The target is a bacterial D,D-heptose 1,7-bisphosphate phosphatase.

Target sequence: MKTKALFLDRDGVINVEKNYVHRIVDFEFQPHVFEVLREFQAAQYKLIIITNQAGIAKGYYTEEQFHTLNNWMLERFAEARVLINRVYFCPYHLDGIPPYRQDSMFRKPNPGMILAARDAFSLDLGSSLLVGDQESDIQAGRNAGVKTNLLLATDPIKQRETAATSVIQNLSELVKWI

Starting minibinder: MSYYDFDDDSEDPAAIDEIFKLLAKIYRPYRKEGGDFNEVLEAFFDDNEDADQEELVANLRDYLAEVKEKQRQ

Predicted starting complex, target first:
């Protein structure tokens, strides 16, 4: 029996991108996120968030602040009958401050977070999906062996020069890929 | 195996609702402390891998009581 996952970026996919979102007051859920994730949960996908958190590396906010927001987000998901199976984050960046200044296999486009999830959940990446709003998300999925990598781009002109399997304009389109 | 199969027709819908209600309450205390809740939640489900719905509800209730006791200072 092979377990499949939906991998999601956080910023720009789950929540509206506002650059370095780290406070609850700034976190705004994207349209359709709750019902789409319930559909994937109903289809027995693991729901896994993978997020670069360069703001931690740069000292704009702390890991404690990240976890506070993350726990609030998970509470909102639980209230909506969605269990997020795991959240992976990368607090490292080459332009960061110690101890966060480093090149990490966890930082997308490197596949480290996806491979950690694969091992933790015994995932079949060839049956799994990834959705991100940046090309680095698409490349992380490809580098890990995820077969279906979807780019969320609300501006069709941004569709050029992507390695994504397909481009979608809103999250509700994800259900076609179940 | 997953922690819970929410689409299994043999599952009790009332128990499913209670599980999510309890999870939301558990998340709330950790939000205040800013801890890494994913590790805590994962350890809980690992310890309860074979629990049926009734056992899981009971164990979540016990865990929530422990969390609330630690918050009384």

All structures and binding outcomes here come from computation, and none has been measured.

The first candidate carries R31I, in the binder's first helix, and its predicted binding weakens. Neither the arginine nor the isoleucine version settles into a reliable pose, so there are no contacts to explain the drop. The starting sequence remains the working design.

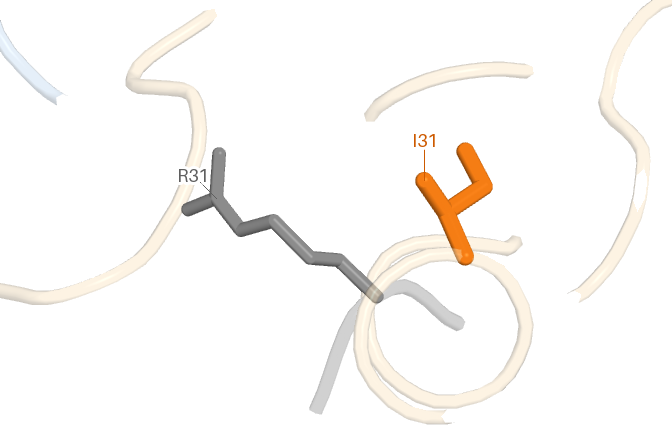
R31I, with the old binder laid onto the new pose and no target residue close enough to draw; close-ups show old side chains in gray, new ones in orange and target residues in blue. In every panel, a dashed line is a polar contact in that particular model; the discussion ignores those that don't recur across predictions.

F37S, in the second helix, is expected to strengthen binding. The binder now takes up a defined position, with Ser37 hydrogen-bonding to the target's Asn71. A small hydroxyl side chain plausibly suits this polar neighbor better than a bulky ring. The working design takes on F37S.

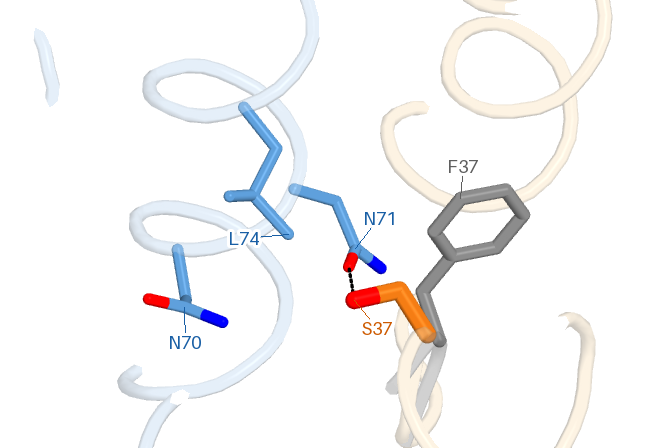
F37S beside the target's Asn70, Asn71 and Leu74.

As for Y4L, in the N-terminal loop, the candidate is predicted to bind about as well as the working design. Tyr4 only grazes the target's Leu83, while leucine rests against it. The closer hydrophobic contact brings no clear benefit, and Tyr4 stays.

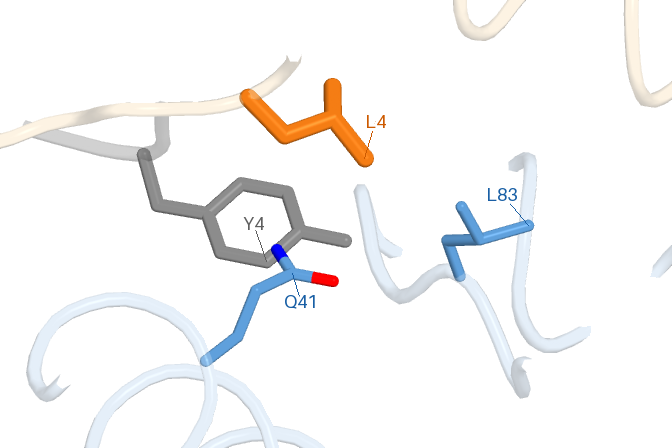
Y4L with the target's Gln41 and Leu83, the old binder laid onto the new pose.

With R28Y, in the first helix, the modelled binder holds the target less tightly. Arg28 lies against the target's Glu75 and forms a salt bridge with it, whereas the tyrosine version has no dependable pose. Losing that charge pair is the likely cause, and Arg28 is kept.

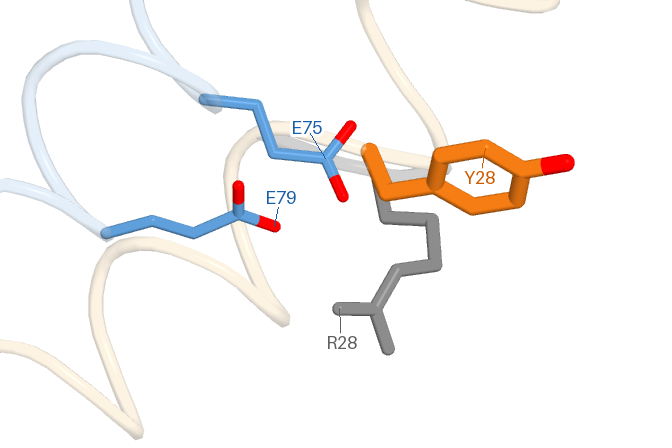
R28Y near the target's Glu75 and Glu79, the variant laid onto the earlier pose.

For the candidate combining D7L and E33M, predicted binding grows stronger. In the N-terminal loop, Asp7 has no lasting contact, but Leu7 packs against the target's Gln41. Nearby, the binder's Tyr3 picks up the target's Leu83 and Asn85, and Tyr4 reaches its Lys46. Position 33, in the first helix, just brushes the target's Glu64 either way. Better loop packing or the loss of negative charge could be responsible, and neither change is tested alone. Both join the working design.

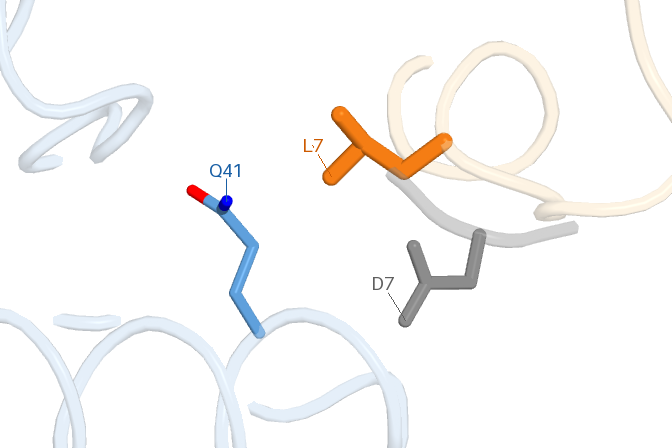
D7L beside the target's Gln41, the old binder laid onto the new pose.

N38Q, in the second helix, should strengthen binding greatly, according to the prediction. Asn38 simply rests on the target's Arg86. Glutamine, one carbon longer, also packs against the target's Leu74 and hydrogen-bonds to the backbone of Ile84 and Val87. The extra reach seems to bring its amide to main-chain groups that asparagine misses.

Elsewhere, the binder's Leu7 gains the target's Leu83, and Lys21 comes near the like-charged Arg81. The binder's Tyr4 loses a hydrogen bond to Asn85, and Arg31 its packing on Asn71. N38Q is carried forward.

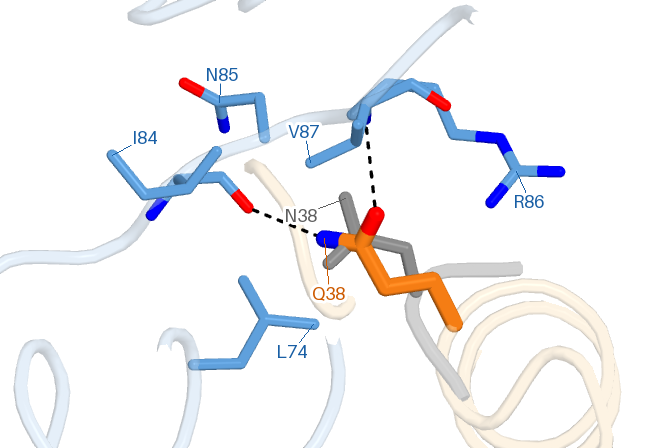
N38Q among the target's Leu74, Ile84, Asn85, Arg86 and Val87.

D17E, in the first helix, leaves computed binding about where it is. Either acid forms a salt bridge with the target's Arg81, and glutamate also packs against it. The binder's Lys21 no longer sits close to that arginine, and Gln38 adds a hydrogen bond to the target's Arg86, yet these adjustments make little difference. The charge may matter more than the length, and Asp17 stays.

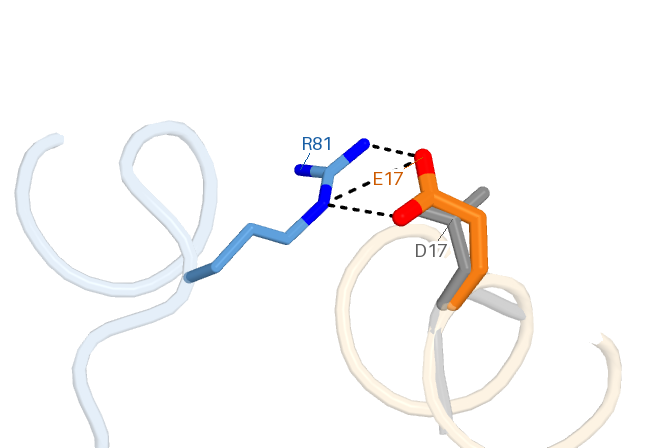
D17E beside the target's Arg81.

With L7F and R31L together, the binder is predicted to bind far less tightly. Phe7 fails to hold Leu7's contacts with the target's Gln41 and Leu83. Arg31 packs on the target's Trp72 and pairs with Glu75, despite the nearby positive Arg76, while Leu31 merely skims Leu74, Asn85 and Arg86. The binder's Tyr27 and Tyr30 also lose their holds on Ala78 and Asn71, respectively. This suggests that the whole binder shifts, though the blame cannot be assigned to either change. Both are dropped.

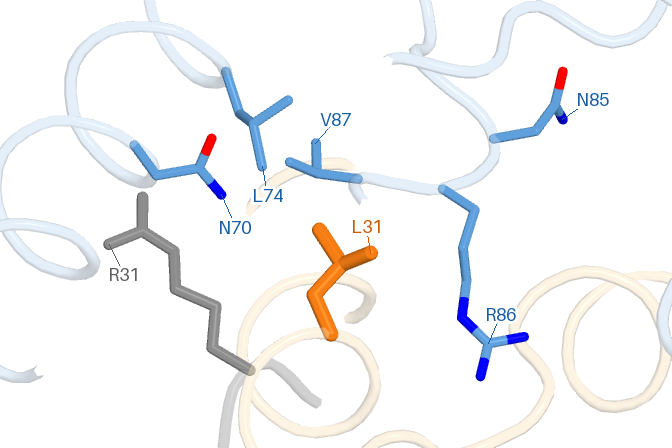
R31L with the target's Asn70, Leu74, Asn85, Arg86 and Val87, the old binder laid onto the new pose.

For the Q38E candidate, predicted binding falls sharply. Gln38's packing and backbone hydrogen bonds give way to a complex with no reliable pose. Glutamate has nearly the same shape, but it cannot donate a hydrogen bond to a backbone carbonyl, and its charge would be costly to bury beside the target's Leu74. Together with the asparagine result, this suggests that the site needs both length and a neutral amide. Gln38 remains.

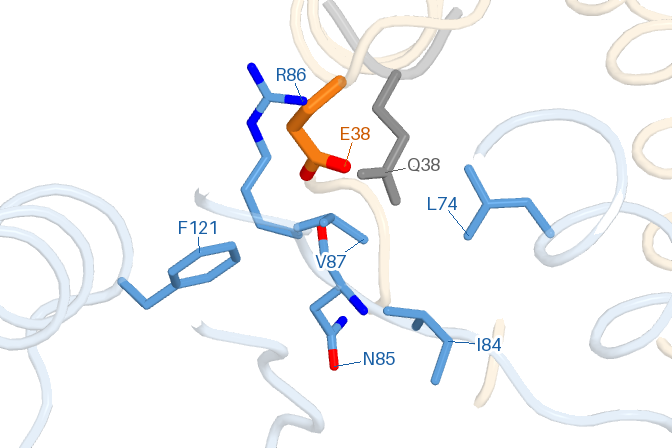
Q38E among the target's Leu74, Ile84, Asn85, Arg86, Val87 and Phe121, the variant laid onto the earlier pose.

G35V, in the loop between the first two helices, is expected to improve binding. Glycine and valine make the same backbone hydrogen bond to the target's Asn71. The binder's Arg31 gains packing on the target's Thr68, while Tyr30 loses packing on Asn71. These contacts do not clearly explain the gain, although valine may steady a flexible loop. G35V enters the working design.

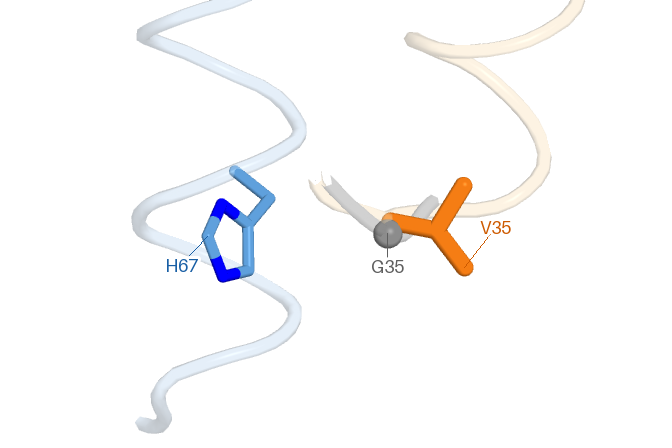
G35V near the target's His67.

Q71A, in the binder's third helix, gives much the same predicted binding. Neither glutamine nor alanine keeps any contact with the target, which fits a position outside the interface. The binder retains Gln71.

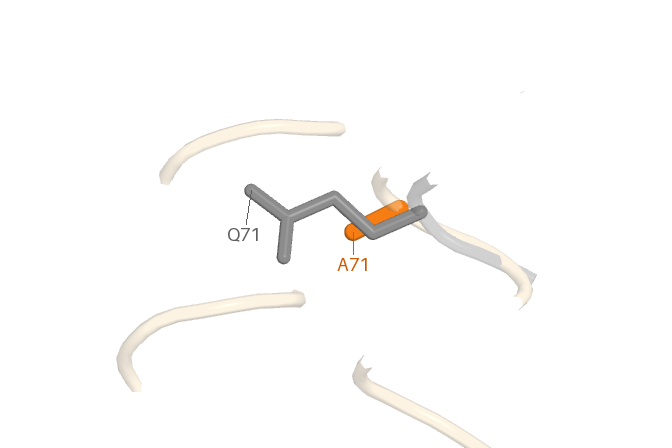
Q71A, with no target residue close enough to draw.

With R31I, now on the current working design, the modelled binder holds on about as tightly. Isoleucine gives up the salt bridge to the target's Glu75 and the packing on Thr68, but escapes the like charge of Arg76. It keeps the backbone hydrogen bond to Thr68 and the contact with Trp72, and both it and the binder's Tyr30 pack against Asn71. The gains and losses may cancel. Since the same change is unfavorable in the starting sequence, its effect seems to depend on context. Arg31 stays.

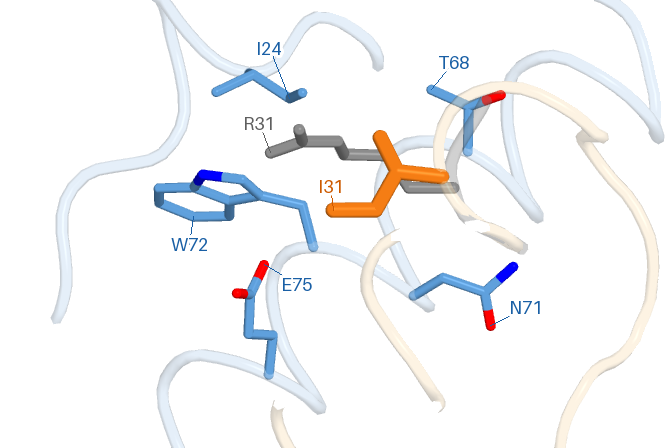
R31I among the target's Ile24, Thr68, Asn71, Trp72 and Glu75.

When R31I is paired with K32Q, also in the first helix, computed binding drops steeply. Arg31's contacts give way to an uncertain pose. R31I alone is tolerated here, which points to K32Q or to the combination. Lys32 has no steady partner on the target, so contacts do not explain it, though removing neighboring positive charges near the target's Glu75 might. Neither change is kept.

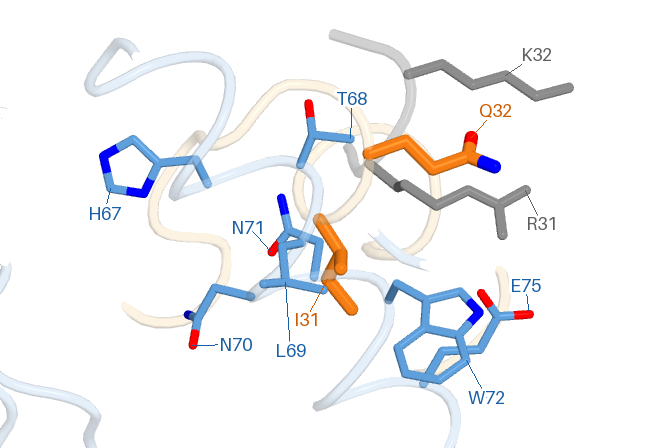
R31I and K32Q near the target's His67 through Trp72 and Glu75, the variant laid onto the earlier pose.

V35Q with D36Y, both in the loop between the first two helices, is predicted to weaken binding. Gln35 preserves the backbone hydrogen bond to the target's Asn71. Tyr36 packs on the target's His67 as Asp36 does, but cannot form its salt bridge with Arg86. That is the visible loss, although giving up valine may also contribute. The working design keeps Val35 and Asp36.

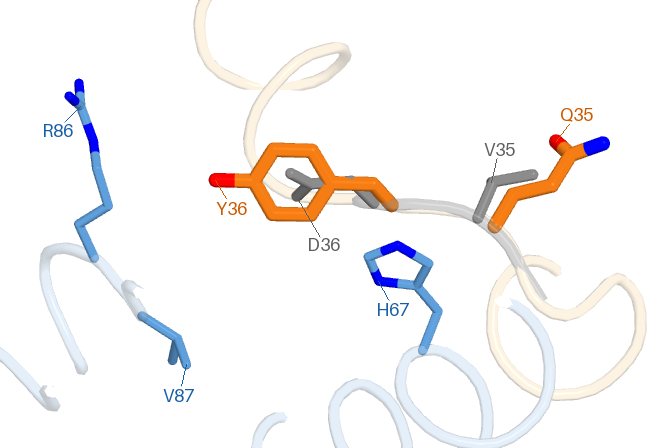
V35Q and D36Y near the target's His67, Arg86 and Val87.

Y30Q, in the first helix, yields a candidate expected to bind more loosely. The backbone hydrogen bond to the target's Asn71 survives, and the binder's Arg28 even gains a salt bridge to the target's Glu79. The contacts leave the decline unexplained; perhaps the ring helps support the binder's own fold. Tyr30 stays.

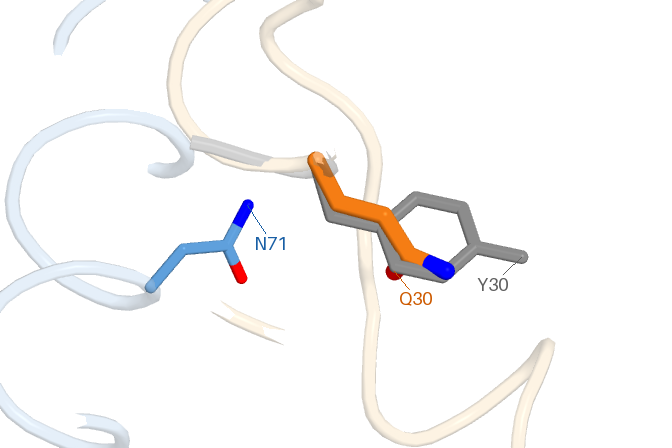
Y30Q beside the target's Asn71.

The best design overall carries D7L, E33M, G35V, F37S and N38Q. It has a confidently modelled interface and is predicted to bind far better than the start.

Final sequence: MSYYDFLDDSEDPAAIDEIFKLLAKIYRPYRKMGVDSQEVLEAFFDDNEDADQEELVANLRDYLAEVKEKQRQ

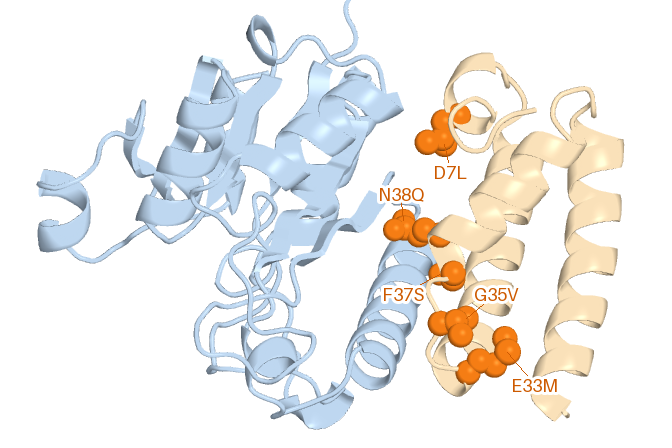
The final complex, with the target pale blue, the binder pale orange and side chains that differ from the start as orange spheres.

The predictions favor a glutamine at binder position 38, long enough to reach the backbone of the target's Ile84 and Val87, and a small polar serine at 37 facing Asn71. The binder's backbone at 30 and 35 also engages Asn71, with tyrosine and valine the preferred residues there.

Hydrophobic side chains cover the rest of the site in the model. The binder's Tyr3, Phe6, Leu7 and Phe20 gather around the target's Leu83, Tyr4 rests on Asn85 and Phe121, and Tyr27 lies across Leu74, Glu75 and Ala78. Several of these are never varied, so their importance is inferred from the structure.

Complementary charges complete the predicted interface: the binder's Arg28 and Arg31 for the target's Glu75, either acid at 17 for Arg81, and Asp36 and Glu42 for Arg86. The predictions argue against an acid at 38, an aromatic ring at 28 or 37, and glutamine at 30. They also disfavor removing the positive charges at 31 and 32 together, and the pairings L7F with R31L and V35Q with D36Y.